# Designing a minibinder against a bacterial aromatic ring hydroxylase

The target is a bacterial aromatic ring hydroxylase, or possibly one domain of it.

Target sequence: MTTGTITDERVREALRTVKDPELNLNIIDLGLVYDVEVEDGNVHIAMTLTSPGCPAGPLILNDIHKTLRPLEGVKDVDVEIVWEPYWTPEKIDPKVRAMLGF

Starting binder sequence: SNNDDEMEKEKIKVGLALVRILIRQLRFARKQGKDSEDERMRKLRRLAYEILRKIEGEVERHPEFRKEFEKLKKEVDEFN

Folding the sequences together gives this model.
């Protein structure tokens, strides 16, 4: 047990429960999360969506906050949506990609 | 075996989901003025067809996915 210190590893583990509601795949496996930084309980996430204006975007963002805010050690959660680099299938988790043979 | 059936269904679901993502990207690129000759558009279409080809055999064994498979293929065709 950490003494109330949240880590990027714990954040990533929690984010595996956050799914794109249309795809039923979690945002970590989809490769949507580009970076997680934790500083003194302040969580910063750099991530993308499969396209600008994606209707799942607000739902995913809400689910991220609902998932992370109750975690011990989390003071604040900031999610930055970035568009560079654009998401490609190569960003999908290797185990998931292997299922499709690429 | 039952494990093989569930793995095949999961492969189909993941493949269809990826094609849906690629269609989202195709629609956005077209809205931004790209046409079928654009290199990005061509790469997205090629990948979508490759994924559809990779799951086609499994879809034949699991007909509950056939309607969506054909719908998505038709949607990709519209970007040619």
């Amino acid at each position: 047990m950490t003494t109330g210190t949240i880590t990027d590893e714990r954040v990533r583990e929690a984010l595996r429960t956050v799914k794109d509601p249309e795809l039923n795949l979690n945002i970590i496996d989809l490769g949507l999360v580009y970076d997680v930084e934790v500083e003194d309980g302040n969580v910063h996430i750099a991530m993308t969506l499969t396209s600008p204006g994606c209707p799942a975007g607000p739902l995913i963002l809400n689910d991220i906050h609902k998932t992370l805010r109750p975690l011990e050690g989390v003071k604040d959660v900031d999610v930055e949506i970035v568009w560079e680099p654009y998401w490609t299938p190569e960003k999908i988790d290797p185990k998931v990609r292997a299922m499709l043979g690429f | 075996s039952n494990n093989d059936d569930e793995m095949e269904k999961e492969k189909i679901k993941v493949g269809l989901a990826l094609v849906r993502i690629l269609i989202r990207q195709l629609r956005f690129a077209r809205k931004q003025g790209k046409d079928s000759e654009d290199e990005r558009m061509r790469k997205l279409r090629r990948l979508a067809y490759e994924i559809l080809r990779k799951i086609e055999g499994e879809v034949e064994r699991h007909p509950e996915f056939r309607k969506e498979f054909e719908k998505l293929k038709k949607e990709v065709d519209e970007f040619n």

All structures and effects on binding described here are inferred by computation, not observed in experiments.

## The first half of binder helix 1

Round 1 makes the replacement Asn3→Ala near the binder's N terminus, where the asparagine has no lasting contact with the target. The change is predicted to be tolerated, without benefit, so the starting design remains the incumbent, the best design so far. Alanine makes no lasting contact either, which probably explains the indifference.

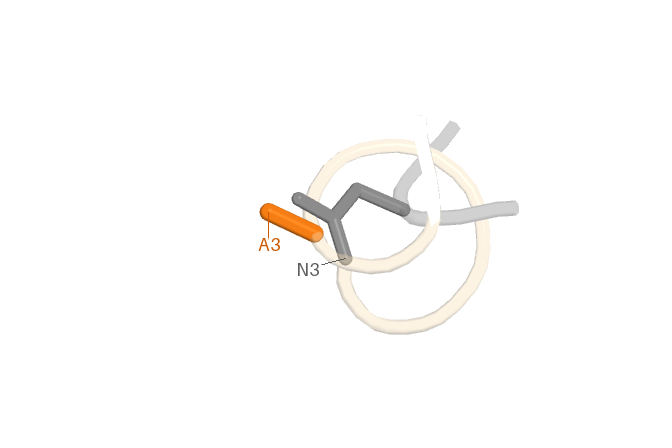
Asn3→Ala, with no target residue near enough to draw; in close-ups the old side chain is gray, the new one orange and target residues blue. Each close-up shows one of several predicted models, with close polar atoms joined by dashes; the discussion ignores those that don't recur across predictions.

Round 2 combines Val14→Ile and Ala17→Ser. Val14 rests against the target's Val96, Met99 and Leu100, and Ala17 against its Leu23 and Leu25. The pair is predicted to boost binding greatly, and both replacements enter the incumbent.

The binder shifts on the target. Ile14 lies against target Leu100 and Phe102, while Ser17 only grazes Glu22 and Leu23. Binder Lys11 gains target Gly101 and Phe102, binder Leu18 trades target Ile92 for Leu23, and the contacts with target Met99 disappear. The larger isoleucine may suit the target's hydrophobic C terminus, but neither replacement can be credited alone.

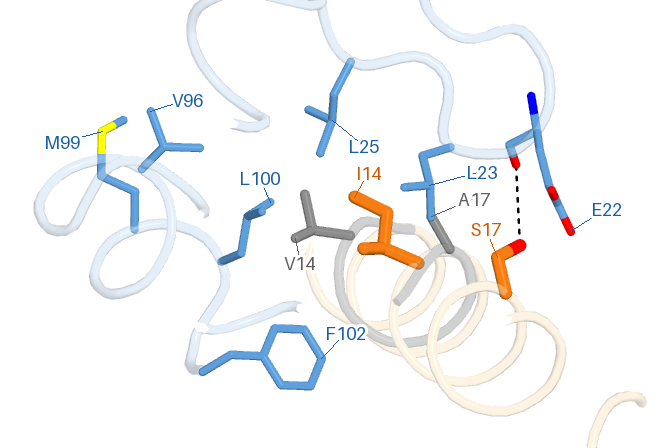
Val14→Ile and Ala17→Ser, with target residues including Leu23, Met99, Leu100 and Phe102.

## Helix 1 beside the target's Thr50 loop

Round 3 tries Arg24→His with Gln25→Phe. Arg24 forms a salt bridge with target Glu22 and a hydrogen bond with Ser51, while Gln25 hydrogen-bonds to the backbone of target Thr50 and Trp87. Predicted affinity is lower, and the incumbent stays.

His24 touches target Thr50, and Phe25 touches Leu49, Thr50 and Trp87, but the polar bonds are gone. The binder also moves, taking its Lys11 away from target Gly101 and Phe102. A phenyl ring cannot satisfy backbone polar groups as an amide can, which may account for part of the loss.

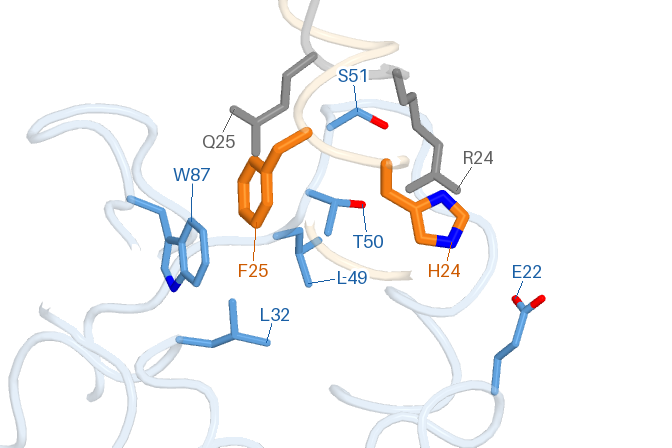
Arg24→His and Gln25→Phe, with target Glu22, Leu49, Thr50, Ser51 and Trp87.

Round 4 pairs Gln25→Asn with Lys67→Arg. Gln25 bonds to the target backbone at Thr50 and Trp87, whereas Lys67, on helix 3, has no stable target contact. The predicted effect is positive, and both changes are carried forward.

Asn25 keeps the Thr50 bond, gives up the one to Trp87 and nestles against target Ser51. Arg67 stays out of the interface. A shorter, less flexible amide may fit this loop better, though a contribution from Arg67 cannot be excluded.

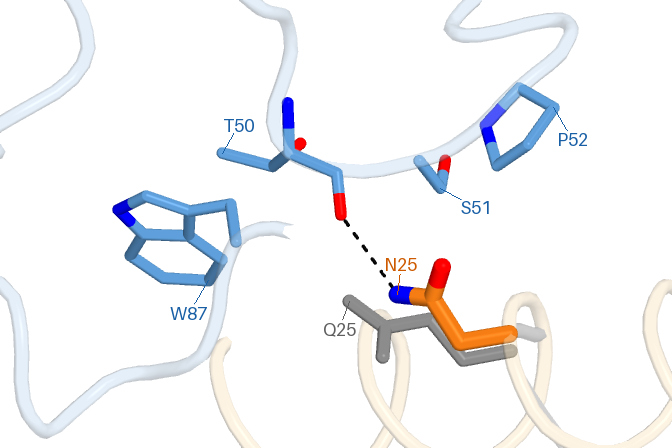
Gln25→Asn, with target Thr50, Ser51, Pro52 and Trp87.

In round 5, the replacements are Arg24→Met and Phe28→Val. The arginine bonds to target Glu22 and Ser51, and the phenylalanine leans on target Pro52. Predicted affinity is about the same, so neither is adopted.

Met24 lies along target Ser51 and Gly53, and Val28 still reaches Pro52. The Glu22 salt bridge therefore seems dispensable in this pairing, perhaps because nonpolar contact compensates.

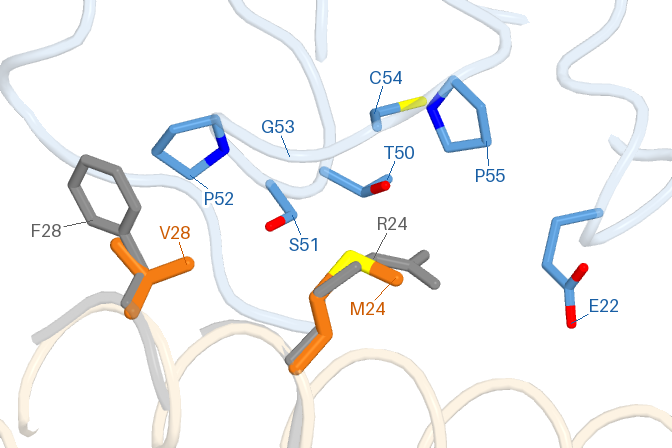
Arg24→Met and Phe28→Val, with target Glu22, Ser51, Pro52 and Gly53.

## Side chains along helices 1 and 2

Round 6 tests Lys11→Arg alone, at a lysine lying against target Gly101 and Phe102. The variant underperforms in silico and is set aside.

Arg11 hydrogen-bonds to the backbone of target Leu100 and Gly101 and touches Leu100 and Phe102, while binder Leu18 also reaches Phe102. These contacts do not explain the decline, and they show that added hydrogen bonds need not improve a prediction.

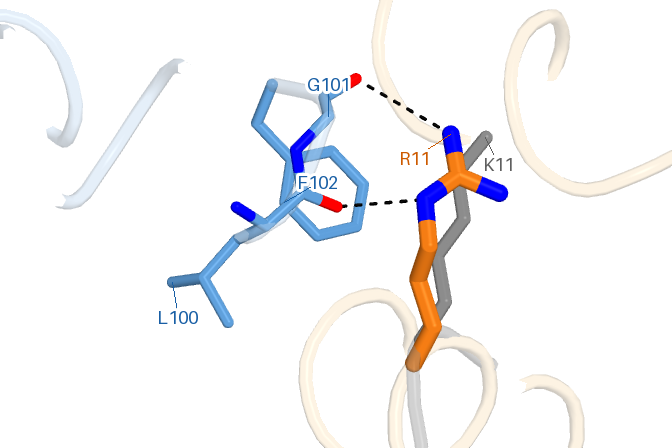
Lys11→Arg, with target Leu100, Gly101 and Phe102.

Round 7 brings Asn25→Gln together with Lys43→Glu. Asn25 bonds to the backbone of target Thr50 and touches Ser51, and Lys43, on helix 2, forms a salt bridge with target Glu90. This combination is predicted to diminish binding sharply, and it is dropped.

Gln25 regains the bond to target Trp87, but binder Arg24 loses its bond to Ser51. Glu43 now puts a negative charge beside the negative Glu90. Since glutamine served at position 25 in earlier designs, this repulsion is the likelier main cause, although it is not tested separately.

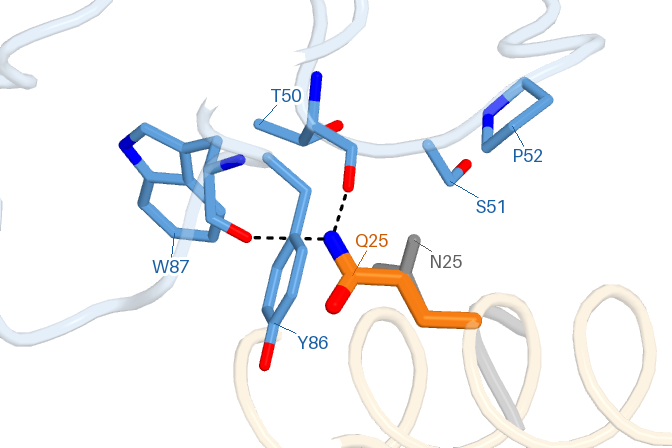
Asn25→Gln, with target Thr50, Ser51, Pro52, Tyr86 and Trp87.

Round 8 reverses a charge with Asp4→Arg, at a residue that has no persistent partner on the target. The predicted effect is neutral, and Asp4 stays. Arginine finds no partner either, so charge probably matters little this far from the interface.

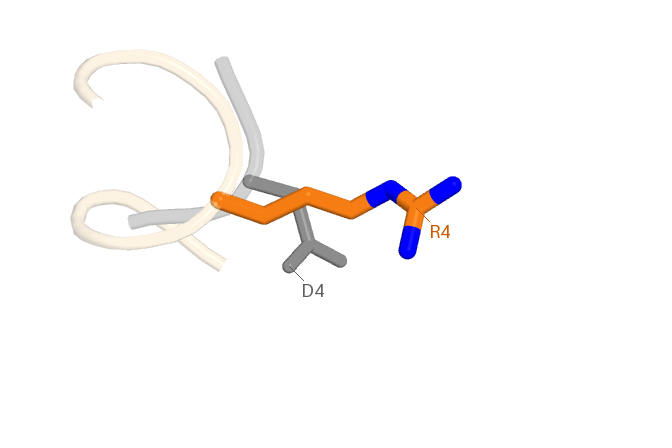
Asp4→Arg, with no target residue close enough to be shown.

Round 9 introduces Arg46→Leu, where the arginine only brushes target Glu90. The replacement is predicted to be tolerated but brings no gain, leaving the incumbent unchanged. Leucine has no regular target contact. Unlike Lys43, Arg46 forms no salt bridge with Glu90, so there is presumably little to lose.

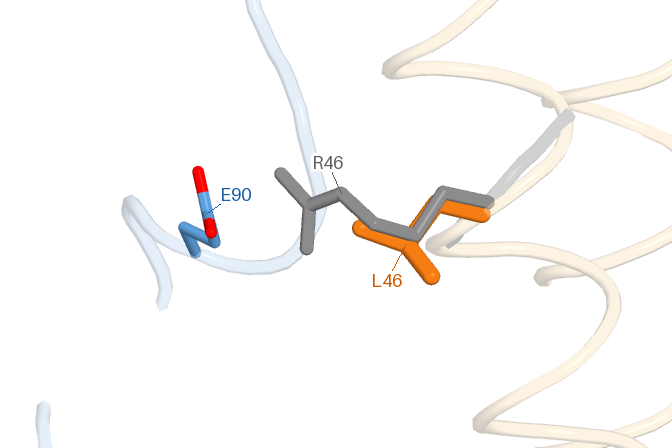
Arg46→Leu, with target Glu90.

Round 10 joins Leu18→Tyr to Arg24→Lys. Leu18 sits against target Leu23 and Pro89, and Arg24 bonds to target Glu22 and Ser51. Predicted affinity is far lower, and both are discarded.

The binder can no longer be placed reliably, so no new contacts can be described. Because position 24 accepts methionine in round 5, suspicion falls on Tyr18, whose rigid ring and hydroxyl may not fit the space that leucine fills.

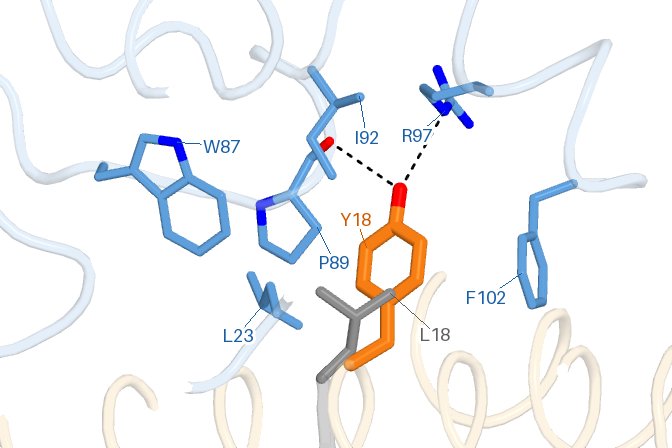
Leu18→Tyr, with target Leu23, Trp87, Pro89, Ile92 and Phe102.

## Helix 2 and the target's Phe102

Round 11 makes the single replacement Ile51→Tyr, at an isoleucine in contact with target Phe102. It is predicted to be advantageous, and Tyr51 joins the incumbent.

The tyrosine keeps Phe102 and also reaches target Pro89, although binder Lys54 loses a hydrogen bond to the Phe102 backbone. Aromatic rings stack well against both proline and phenylalanine, and spanning the two plausibly explains the gain.

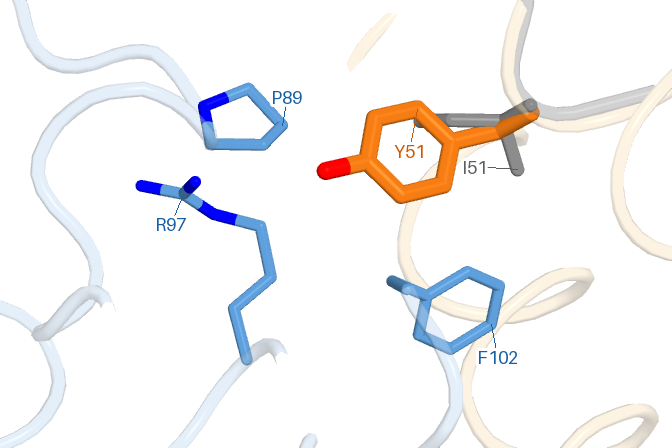
Ile51→Tyr, with target Pro89, Arg97 and Phe102.

Round 12 moves one helical turn along with Ile55→Trp, replacing another isoleucine that touches target Phe102. The predicted effect is negative, so Ile55 is retained.

Trp55 contacts target Leu100 instead. Binder Lys11 leaves target Gly101 and Phe102 for Met99 and Leu100, and binder Leu18 picks up target Ile92. The bulky indole may disturb the fit around the target's C terminus.

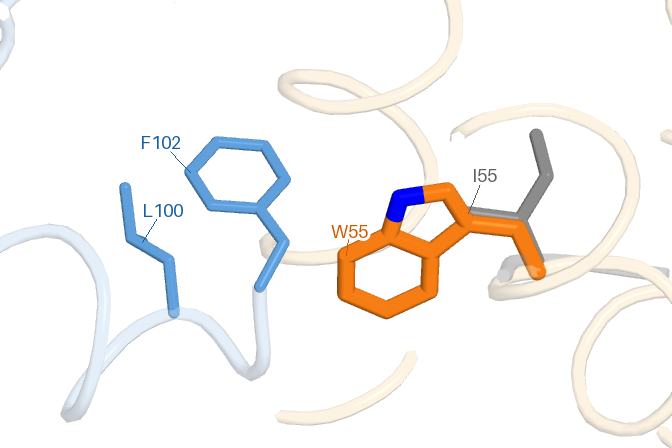
Ile55→Trp, with target Leu100 and Phe102.

Round 13 tries Lys54→Arg, where the lysine lies alongside target Phe102. Predicted affinity is essentially unchanged, and the incumbent keeps its lysine. Arg54 preserves the contact and adds a hydrogen bond to the Phe102 backbone. Such a bond at a chain end may be worth little, since water can satisfy the same group.

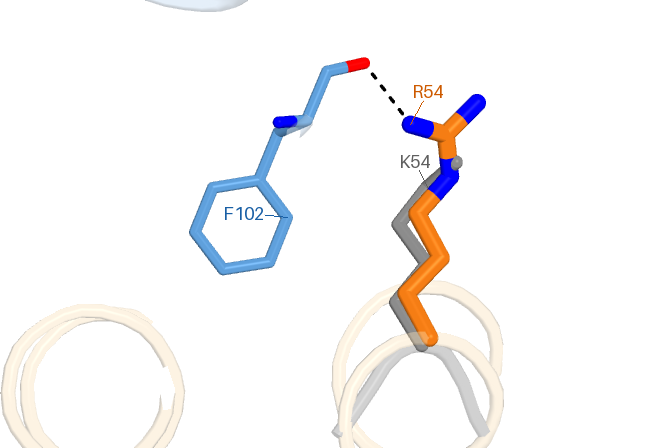
Lys54→Arg, with target Phe102.

## Both helices around the target's Pro89 and C terminus

Round 14 combines Lys11→Asn and Leu47→Asn. In the incumbent, Lys11 hydrogen-bonds to the backbone of target Gly101 and touches both Gly101 and Phe102, while Leu47 covers target Thr88 and Glu90. The pair is predicted to be severely damaging and is not kept.

Asn11 merely skims target Leu100, and Asn47 hardly reaches Pro89. Two salt bridges also vanish, from binder Arg40 to target Glu84 and from binder Lys43 to target Glu90. Short polar side chains probably lack the reach and nonpolar surface needed here, but the blame cannot be apportioned.

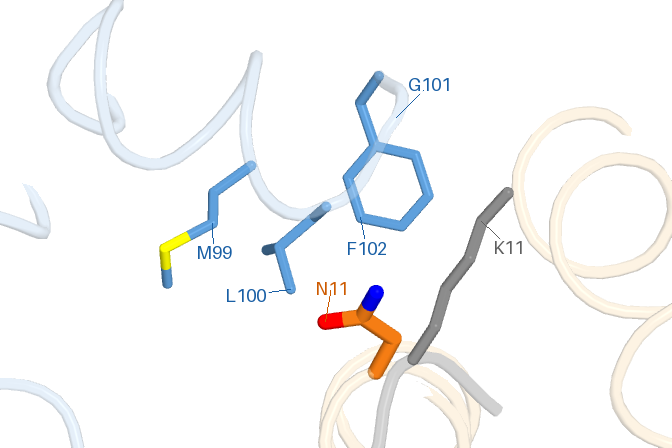
Lys11→Asn, with target Met99, Leu100, Gly101 and Phe102.

Round 15 makes Gly15→Met and Tyr51→Ile. The glycine has only marginal contact with target Phe102, while the tyrosine spans Pro89 and Phe102. The variant performs about as well as the incumbent in silico and does not displace it.

Met15 now meets target Phe102, and Ile51 touches only Pro89. Binder Leu18 gains target Ile92 and Phe102, while binder Lys11 loses its hold on Gly101 and Phe102. Given round 11, methionine may be making up for the missing tyrosine, suggesting that Phe102 can be covered from either helix.

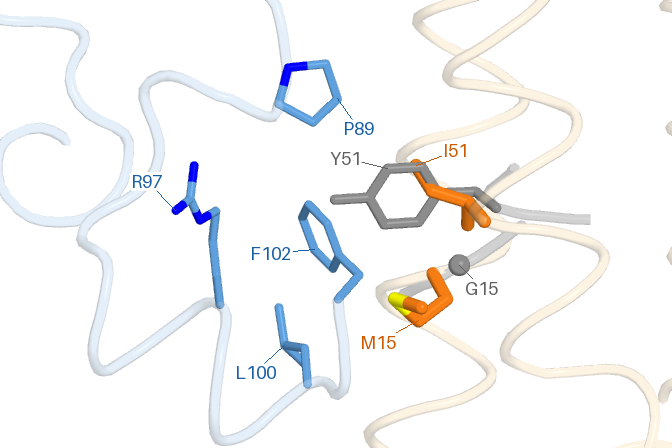
Gly15→Met and Tyr51→Ile, with target Pro89, Arg97, Leu100 and Phe102.

Round 16 tests Leu18→Lys with Lys43→Gln. The leucine contacts target Leu23 and Pro89, and the lysine pairs with target Glu90. The variant underperforms badly in silico, and the incumbent stands.

No dependable binding arrangement emerges. Placing a charge among nonpolar residues is generally costly, and glutamine cannot form the Glu90 salt bridge, so either change or both could be responsible.

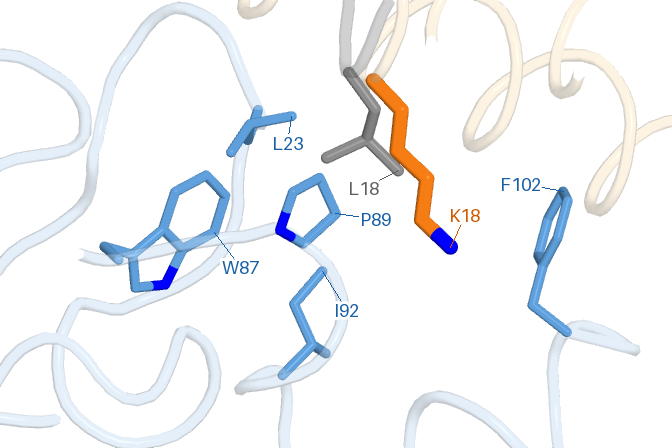
Leu18→Lys, with target Leu23, Trp87, Pro89, Ile92 and Phe102.

Round 17 couples Lys11→Gln with Leu18→Met. Lys11 engages target Gly101 and Phe102, and Leu18 engages target Leu23 and Pro89. Together they are predicted to diminish binding, so neither is retained.

Gln11 keeps the Gly101 backbone bond and the Phe102 contact, and Met18 keeps leucine's partners while adding target Ile92. The contacts offer no clear explanation. The lost charge at position 11 and methionine's greater flexibility are both possible causes.

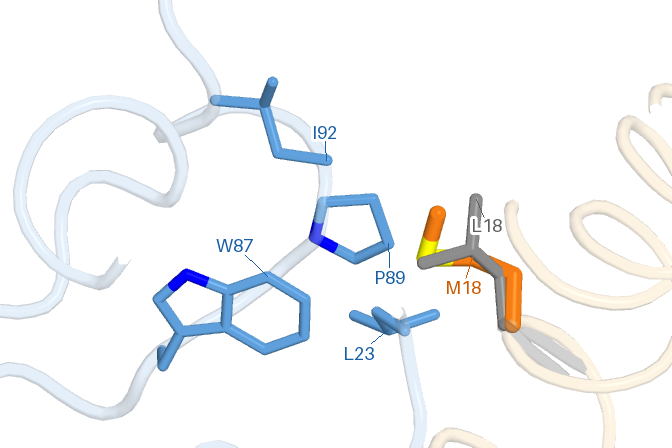
Leu18→Met, with target Leu23, Trp87, Pro89 and Ile92.

## The whole interface

The best design overall is the incumbent from round 11, carrying Val14→Ile, Ala17→Ser, Gln25→Asn, Ile51→Tyr and Lys67→Arg. Its predicted affinity is far higher than that of the starting design, and its interface is modelled with confidence.

Final binder sequence: SNNDDEMEKEKIKIGLSLVRILIRNLRFARKQGKDSEDERMRKLRRLAYEYLRKIEGEVERHPEFRREFEKLKKEVDEFN

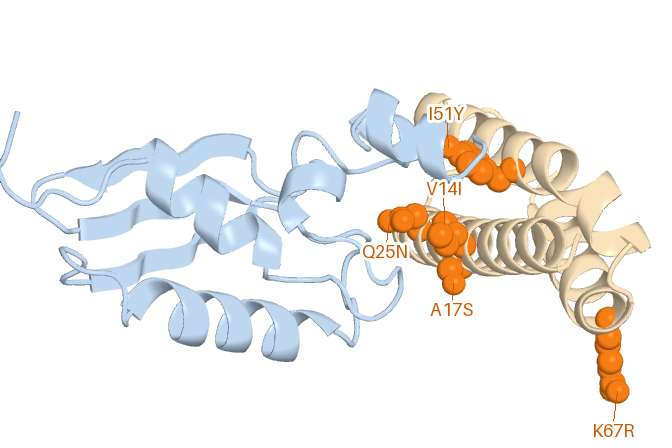
The final complex, with the target in pale blue, the binder in pale orange and side chains that differ from the start as orange spheres.

The predictions favor a hydrophobic center built from binder helices 1 and 2. Ile14 and Ile55 meet target Phe102, Leu18 sits against target Leu23 and Pro89, and an aromatic Tyr51 spans Pro89 and Phe102. Leu47 covers target Thr88 and Glu90. Binder Ile21 and Leu22 also contribute contacts but are never varied. Size seems to matter: tryptophan at 55 is unfavorable, as is every variant that replaces Leu18, though each of those carries a second change.

Around that center, the predictions favor lysine at binder position 11 beside target Gly101, a short amide at 25 for the Thr50 backbone, and a positive charge at 43 facing Glu90. Binder Arg40 pairs with target Glu84 but is untested. Positions 24, 28, 46 and 54 allow some variation, and 3 and 4 appear indifferent. The calculations argue against an acidic residue opposite Glu90, charge or a large ring at 18, short polar residues at 11 and 47 together, and trading away the polar bonds at both 24 and 25.